Varying a two-helix minibinder against an AraC effector-binding domain

The target is an AraC effector-binding domain-containing protein from Desulfovibrio, or possibly one domain of it: MSEFNVTIVEYPAKRLTGIKARSNMAKAQEDCPALWQRFYPNYEKVMPTAAYGVTVMINAEDFDYWAAVEDKDGRLPADLEHVDIPAGKYAVCNVPSLAKIGEAYMFVFQNWLASQQAYAYNEQSPCFELYPPHWSPEKPFEIYVAIKG

The starting design is a minibinder of 66 residues: SDMQDLISFIAQFRTKELIRLIVANSDLGEEEKERIVKEIDEMIEDLYKELNKWVKEVRERRAREQ

This is the structural model for those sequences.
């Protein structure tokens, strides 16, 4: 059996607080590496809390790239931005380590989706990583791929 | 698809950056922090090379299709 396991979940609507960068295929290497560094002072204020990395495709090549948390207690500055995770179905895959994140996405997109006929990738909804509270280098995390069916 | 590959690259950069920051700001010993951060920086550099190669391949493929 595969080292990756996919579970289908019905995820509730969720508002996240964070910052974004708008980028595209040609600029991604310039834009993506600095986002968590810019957000980290705010993340530290609410730790230990789950952290979210959110990708929102604007079209086939352009995207918003988010670093965010759920700020349940309103502890973060009011002028930070918000991204909404729509309620709906998601394929959720455990990622056992940092080195496996690319393989996990490949597994969901290329293997799992092809292995069944009930669901398709929902390009109109975000994909995201969920890093659990108290997350550390040795601990697993999850990726969420929006699905429809 | 190119979109799916891009989502994967974005997530790989995002995750490596986050864990680098968590380690750098942890209560691990300074020698241990330096070792782990160096390993992550090497992974980020390799990821840059992979992304650049992929971008060139996509651009070349699209040029041939025109």
């Amino acid at each position: 059996m595969s080292e990756f396991n996919v579970t289908i979940v019905e995820y509730p609507a969720k508002r996240l607080t964070g910052i974004k960068a708008r980028s595209n295929m040609a600029k991604a290497q310039e834009d993506c590496p600095a986002l968590w560094q810019r957000f980290y002072p705010n993340y530290e204020k609410v730790m230990p809390t789950a952290a979210y990395g959110v990708t929102v495709m604007i079209n086939a090549e352009d995207f918003d790239y988010w670093a965010a948390v759920e700020d349940k207690d309103g502890r973060l500055p009011a002028d930070l931005e918000h991204v909404d995770i729509p309620a709906g179905k998601y394929a959720v895959c455990n990622v056992p380590s940092l080195a496996k994140i690319g393989e996990a996405y490949m597994f969901v997109f290329q293997n799992w989706l092809a292995s069944q006929q009930a669901y398709a990738y929902n390009e109109q909804s975000p994909c995201f990583e969920l890093y659990p509270p108290h997350w550390s280098p040795e601990k697993p995390f999850e990726i969420y791929v929006a699905i429809k069916g | 698809s190119d979109m799916q590959d891009l989502i994967s690259f974005i997530a790989q950069f995002r995750t490596k950056e986050l864990i680098r920051l968590i380690v750098a700001n942890s209560d691990l010993g300074e020698e241990e922090k330096e070792r782990i951060v160096k390993e992550i920086d090497e992974m980020i550099e390799d990821l840059y090379k992979e992304l650049n190669k992929w971008v060139k391949e996509v651009r070349e493929r699209r040029a041939r299709e025109q």

The site spans helices, strands and loops of the target. It is rich in aromatic residues, including W36, Y40, F63, Y65, Y105, F109, Y131 and W135, with polar ones such as Q29, E44 and E129 among them. The binder lays its first helix along this surface, while its second helix passes the target's M25 and Q29. All structures and outcomes here are computed rather than measured, with each effect judged by comparing the scores of predicted interfaces. Every step starts from the best design so far and is compared with it.

The first step is I7E. The binder's I7, on the first helix, sits against the target's M57, Y105, F109 and C127. The result is a large predicted loss, and the variant cannot be placed on the target with confidence. The likely reason is that glutamate brings a charge into a mostly hydrophobic patch, where it would give up water without finding an opposite charge.

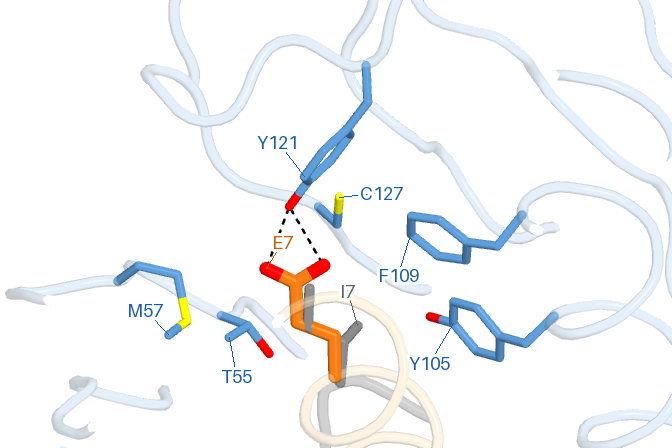
I7E, with the old side chain in gray, the new one in orange, and target residues including M57, Y105 and F109 in blue. Here and below, any dashes link polar atoms that lie close in one sampled model; only those that persist from model to model count as bonds in the text.

Next comes L51Y, on the second helix, where leucine touches the target's A28 and Q29. This variant comes out far behind in the prediction and has no reliable pose. Tyrosine is longer and more rigid than leucine, and there may be no room for its ring so close to the target's helix.

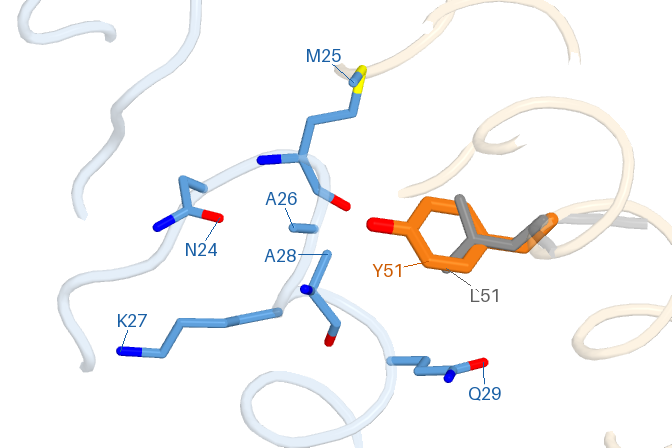
L51Y, overlaid on the earlier design's pose, near target residues M25, A28 and Q29.

R14I changes the middle of the first helix. The arginine lies against the target's W36, hydrogen-bonds to T55 and to the backbone of G53 and V54, and forms a salt bridge with E129. The variant is far inferior by the score, and its position is uncertain. Isoleucine can make none of those polar bonds, and its bulk branches out close to the backbone, where it may fit poorly.

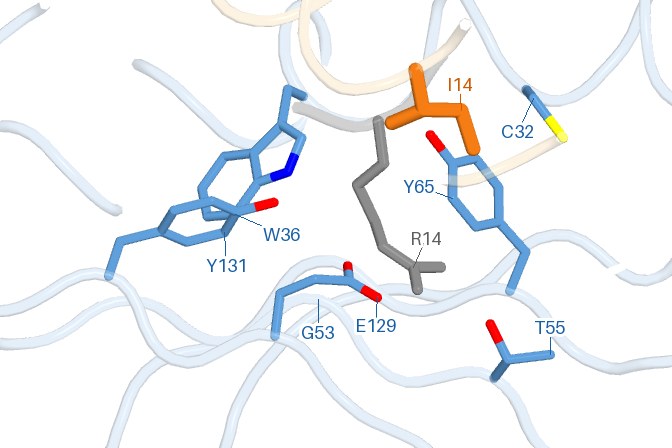
R14I among target residues W36, T55, Y65 and E129.

The following step pairs Q4M with E17Q. The binder's Q4 rests on the target's F109, while its E17 hydrogen-bonds to the target's backbone from A34 to Q37. Together the mutations bring a large predicted loss, with no dependable complex to inspect. A neutral amide may be a poor substitute for a carboxylate in this arrangement of backbone bonds, though the step cannot separate the two changes.

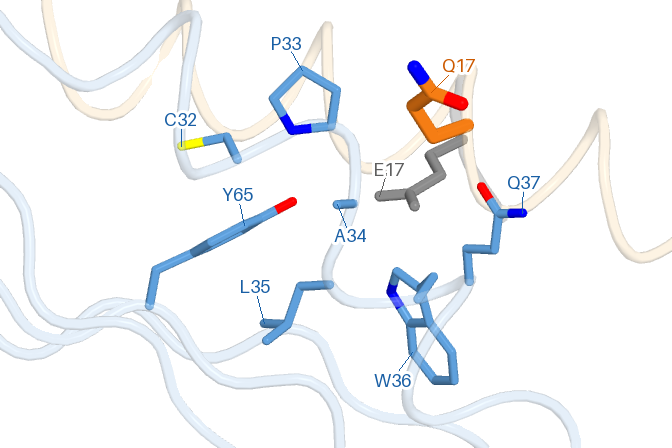
E17Q, overlaid on the earlier design's pose, beside target residues A34, L35, W36 and Q37.

E17Y and R62E also come together, replacing that same glutamate and a second-helix arginine that forms a salt bridge with the target's E61. The prediction puts the pair far behind and settles on no clear pose. The tyrosine might crowd the target's backbone, and the new glutamate might repel E61. Either or both could be responsible.

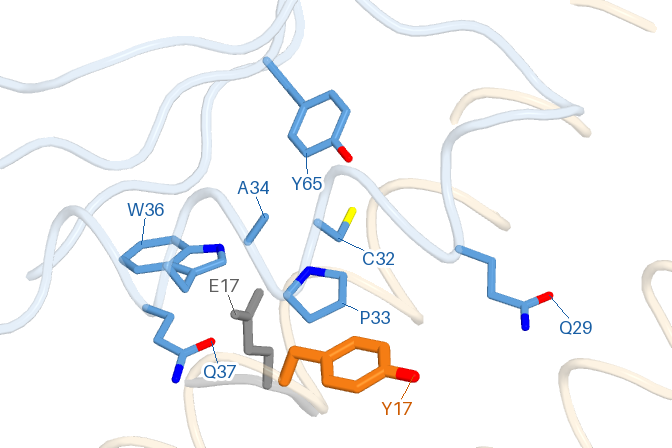
E17Y near target residues P33, A34, W36 and Q37.

R14W returns to the arginine that reaches the target's T55 and E129, this time substituting a broad aromatic ring system. By the score it is far inferior, and no trustworthy contacts emerge. Although the target has aromatic residues nearby, tryptophan is probably too large and stiff for a space that a flexible arginine can thread through.

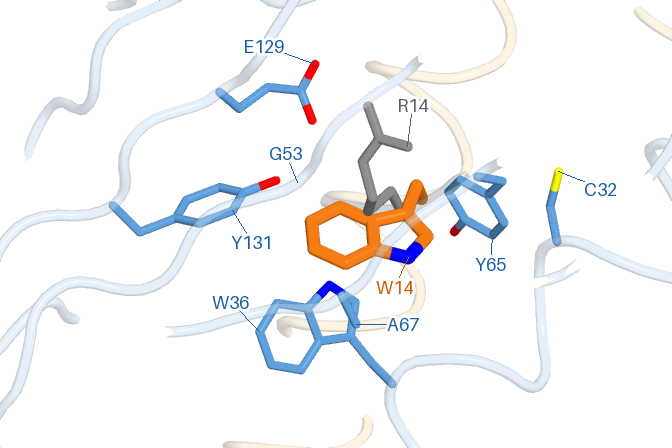
R14W, overlaid on the earlier design's pose, among target residues W36, Y65, E129 and Y131.

R14V trades the same arginine and its polar bonds for a much shorter side chain. This too is a large predicted loss without a credible pose, leaving the starting design as the best so far. Like isoleucine, valine branches at its first side-chain carbon, a shape that suits helices poorly and may be awkward against the target here.

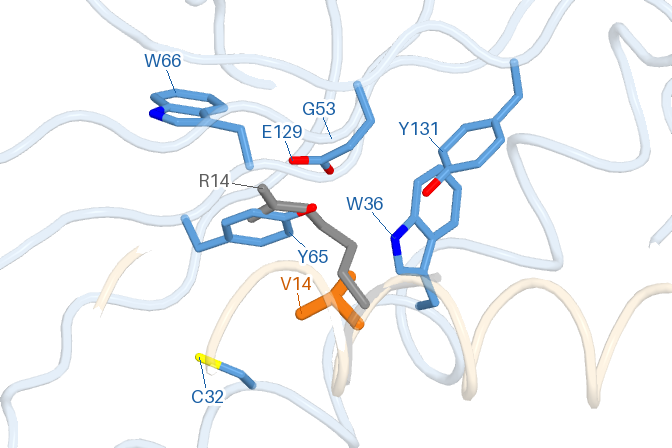
R14V with target residues C32, W36, Y65 and E129.

The next step combines R14A with N25R. It removes the arginine's bonds to the target's G53, V54, T55 and E129, and replaces an asparagine that touches the target's Y40 at the end of the first helix. The variant comes out far ahead in the prediction, and both mutations are carried forward.

The binder's A14 now touches the target's Y65, and its R25 keeps the Y40 contact while adding a salt bridge to E44. Elsewhere, binder residues Q4, L6 and F13 pick up the target's Y121, E61 and Q29, respectively, and the binder's E17 loses its packing against A34 and its backbone bonds to L35 and W36. Alanine is small and favors helices, so it may let the binder settle in a way that isoleucine, valine and tryptophan do not. The new salt bridge may also help, and neither mutation can claim the gain alone.

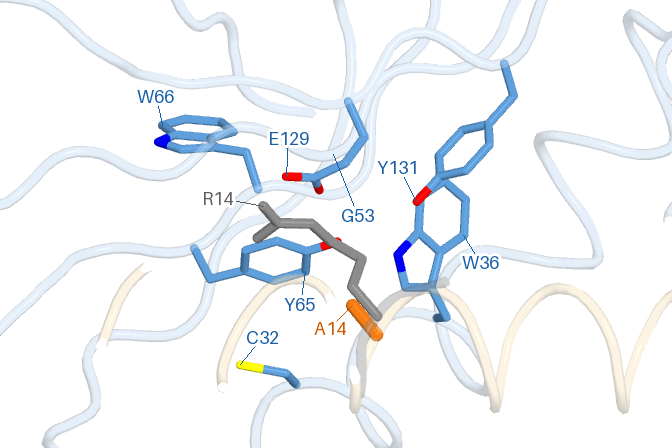
R14A with target residues W36, Y65, E129 and Y131.

On this new background, I10L alters a first-helix residue that meets the target's C32, F63 and Y65. The predicted loss is large, and the binder's placement becomes unreliable. Leucine and isoleucine have the same size and similar hydrophobicity, which suggests that the position of the branch matters against these rings.

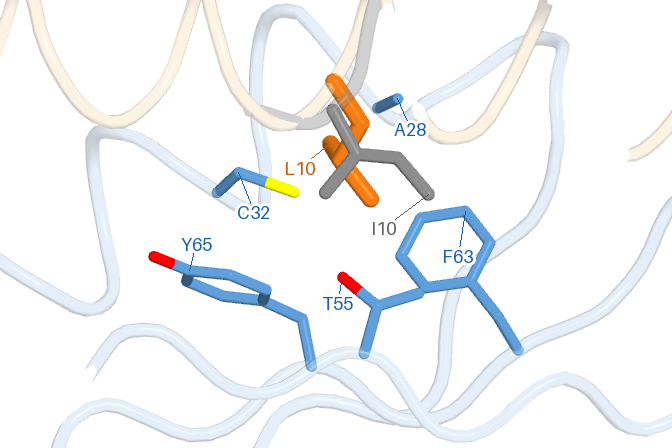
I10L, overlaid on the earlier design's pose, against target residues C32, F63 and Y65.

I7H revisits the isoleucine nestled among the target's M57, Y105, F109 and C127. It falls far behind in the prediction, with no convincing pose. Histidine is usually uncharged, but its ring nitrogens need hydrogen-bond partners. Taken with I7E, this suggests that the patch is a poor home for polar groups.

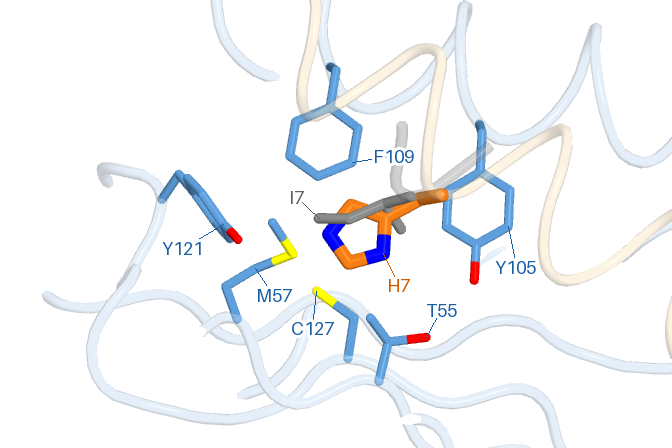
I7H among target residues M57, Y105, F109 and C127.

L18A shortens a first-helix leucine surrounded by the target's W36, Y40, Y43, Y131 and W135. The variant is far inferior by the score, and its contacts cannot be read with confidence. Alanine probably cannot reach across this aromatic pocket, leaving empty the space that leucine fills.

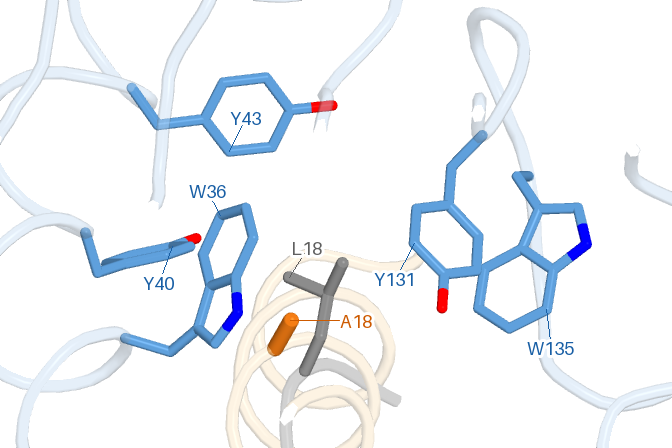
L18A with target residues W36, Y40, Y43, Y131 and W135.

L6F enlarges a leucine near the start of the first helix that touches the target's M25, E61 and F63. The outcome is a large predicted loss. In the modelled complex, phenylalanine keeps M25 and F63, gives up E61 and reaches N24 and A28, while the binder's I10 gains the target's T55. However, the binder's V58 and R59 lose M25, and its L18 loses W135. The ring seems to make room for itself at the expense of packing elsewhere.

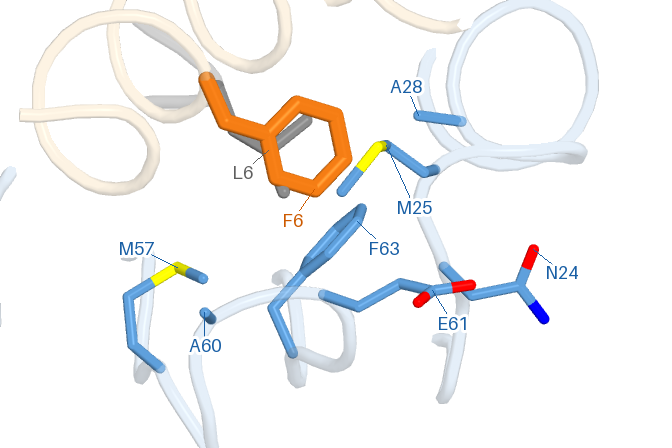
L6F near target residues N24, M25, A28 and F63.

V58W approaches the same region from the second helix, where valine leans on the target's M25. It comes out far behind in the prediction, and no firm pose is found. Since M25 already has close neighbors from both binder helices, a tryptophan may simply overcrowd it.

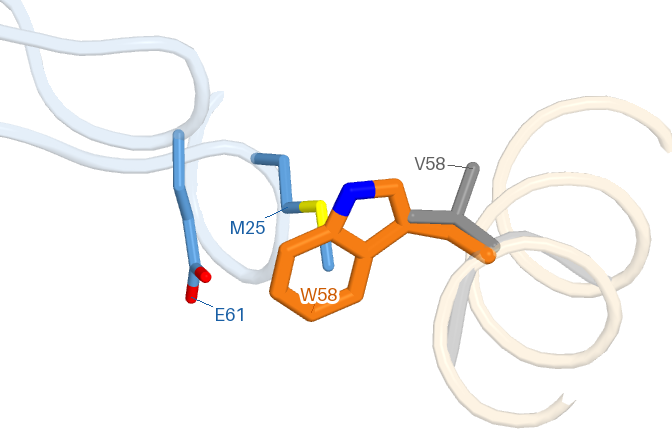
V58W, overlaid on the earlier design's pose, beside target residues M25 and E61.

A14W and L18V together enlarge the alanine on the target's Y65 and shrink the leucine in the aromatic pocket one turn along. The combination is far inferior by the score and leaves the pose unresolved. Crowding at position 14 and underfilling at position 18 would both agree with earlier steps, but their shares cannot be told apart.

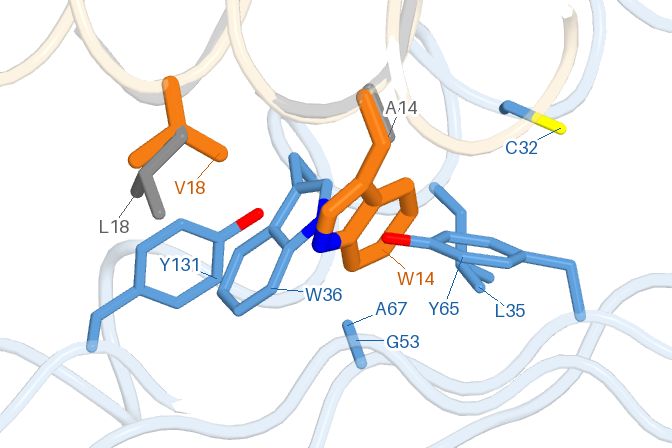
A14W and L18V, overlaid on the earlier design's pose, with target residues W36, Y65 and Y131.

Y48K replaces a second-helix tyrosine that lies against the target's Q29. This is a predicted gain, and K48 joins A14 and R25 in the best design so far. Lysine keeps the contact, and the binder's N52 recovers a hydrogen bond to Q29 that is present in the starting design. A slimmer, more flexible neighbor may give those two amides room to line up.

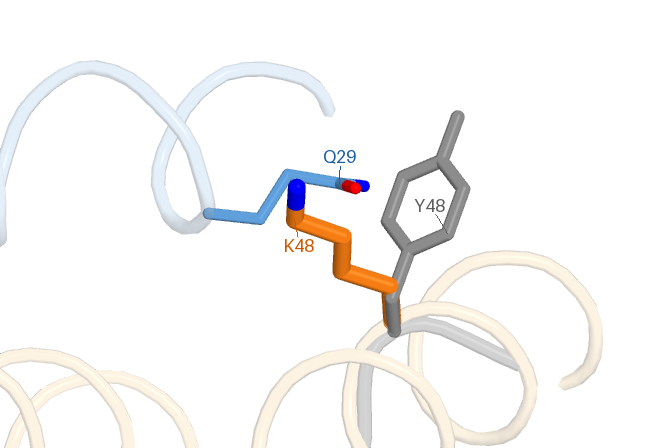
Y48K beside target residue Q29.

Q4M now appears alone, changing a glutamine that touches the target's F109 and Y121. The prediction is essentially unchanged, so Q4 stays. Methionine touches the same rings, suggesting that either long side chain can serve. This points toward E17Q as the cause of the earlier paired loss, although that step used a different background.

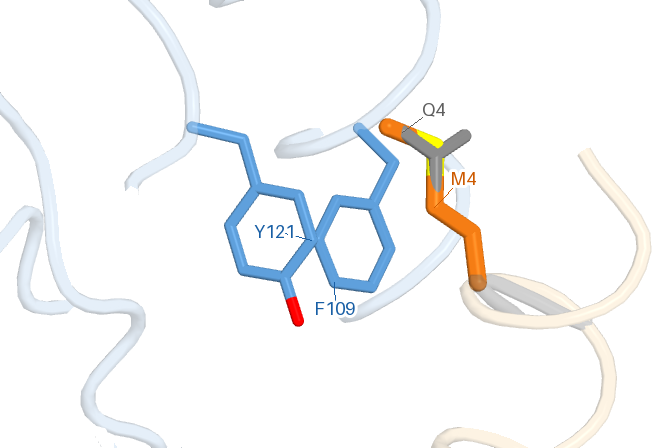
Q4M against target residues F109 and Y121.

I19A trims a first-helix isoleucine in contact with the target's L98, W135 and P137. The variant is superior by the score, and A19 is kept. Alanine still touches the same residues. The binder's I7 gains the target's Y121, its T15 gains W135 and its I40 gains L98, while its I22 loses P137 and its M43 loses L98. A smaller side chain plausibly lets the helix sit more snugly against the target's loop at W135.

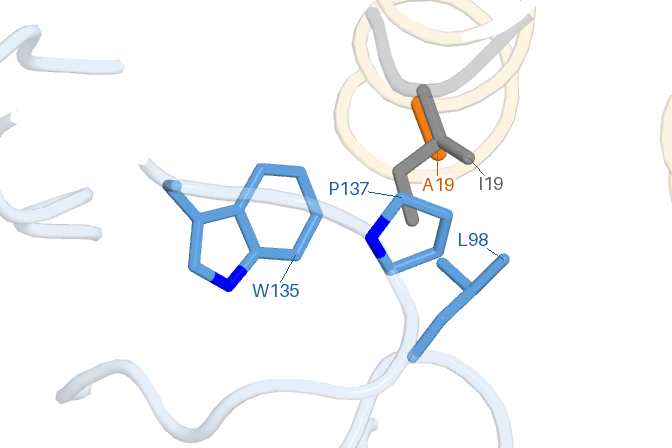
I19A with target residues L98, W135 and P137.

E17M and K48N change one residue on each helix. The binder's E17 now touches the target's P33 and hydrogen-bonds to Q37, and its K48 rests on Q29. The pair comes out about level in the prediction and is not adopted. Methionine still meets P33 and Q37 without the hydrogen bond, asparagine only grazes Q29, and the binder's N52 loses its bond to Q29. Meanwhile, the binder's R25 and M43 add packing against the target's E44 and L98, respectively. Position 17 may be more tolerant without its original set of backbone bonds, or opposing effects may cancel.

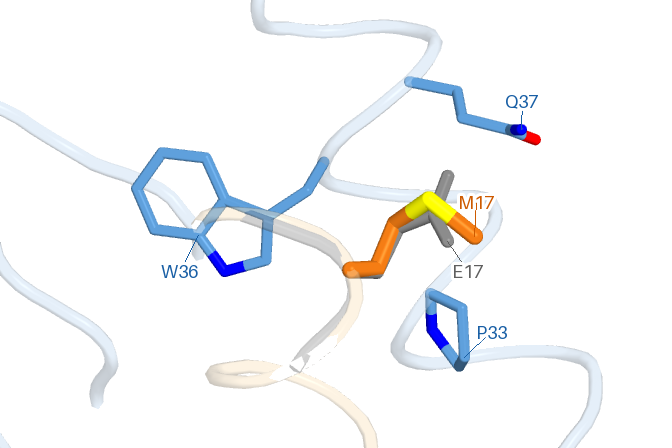
E17M near target residues P33, W36 and Q37.

R25K swaps one positive side chain for another, where arginine lies on the target's Y40 and pairs with E44. The score barely moves, and R25 stays. Lysine keeps the Y40 contact but shows no salt bridge, so that bridge appears dispensable. This hints that R14A matters in the earlier paired gain, but does not prove it, since lysine retains the charge and much of the length.

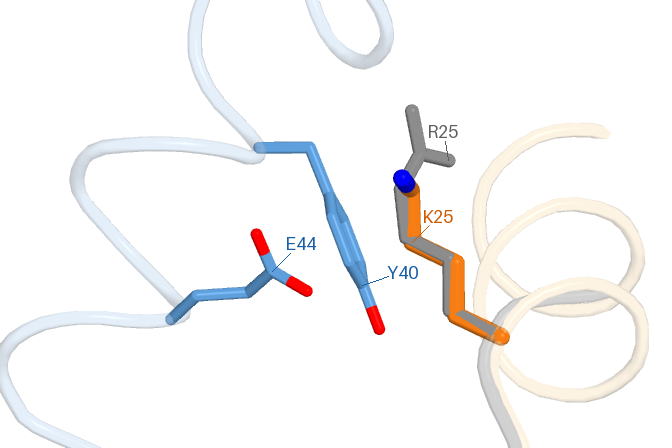
R25K beside target residues Y40 and E44.

The best design overall carries R14A, I19A, N25R and Y48K, comes out far ahead of the start in the prediction, and has a confidently modelled interface: SDMQDLISFIAQFATKELARLIVARSDLGEEEKERIVKEIDEMIEDLKKELNKWVKEVRERRAREQ

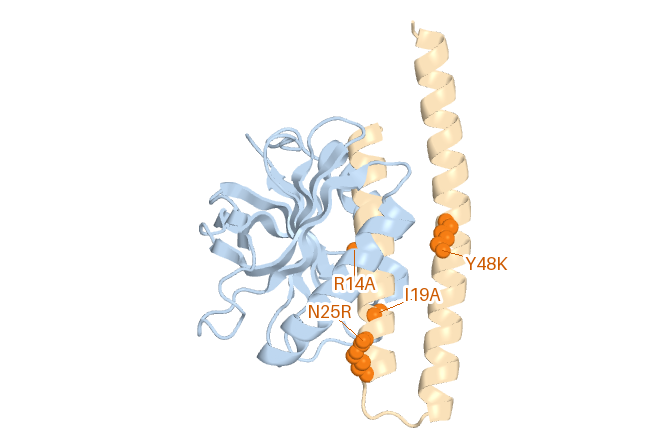
The whole final complex, with the target in pale blue, the binder in pale orange and the side chains that differ from the start as orange spheres.

Against this target, the predictions favor a helix with closely fitted hydrophobic side chains. Binder position 7 does best with isoleucine against the target's M57, Y105 and F109, and position 10 with isoleucine against F63 and Y65. Leucine suits position 18, in the aromatic pocket around W36 and Y131, and position 6, beside M25 and F63. Among these, small residues are favored: alanine at 19, facing the W135 loop, and alanine at 14, at least alongside a long, positive residue at 25 that lies on the target's Y40.

On the second helix, the predictions favor lysine over tyrosine at 48, and keeping leucine at 51 and valine at 58 near the target's Q29 and M25. There is some latitude at binder position 4, which takes glutamine or methionine, and at 25, which takes arginine or lysine. The changes to avoid, by these predictions, are polar groups at 7, altered branching at 10, bulky or branched hydrophobic residues at 14, a shortened side chain at 18, and large aromatic rings at 6, 51 or 58.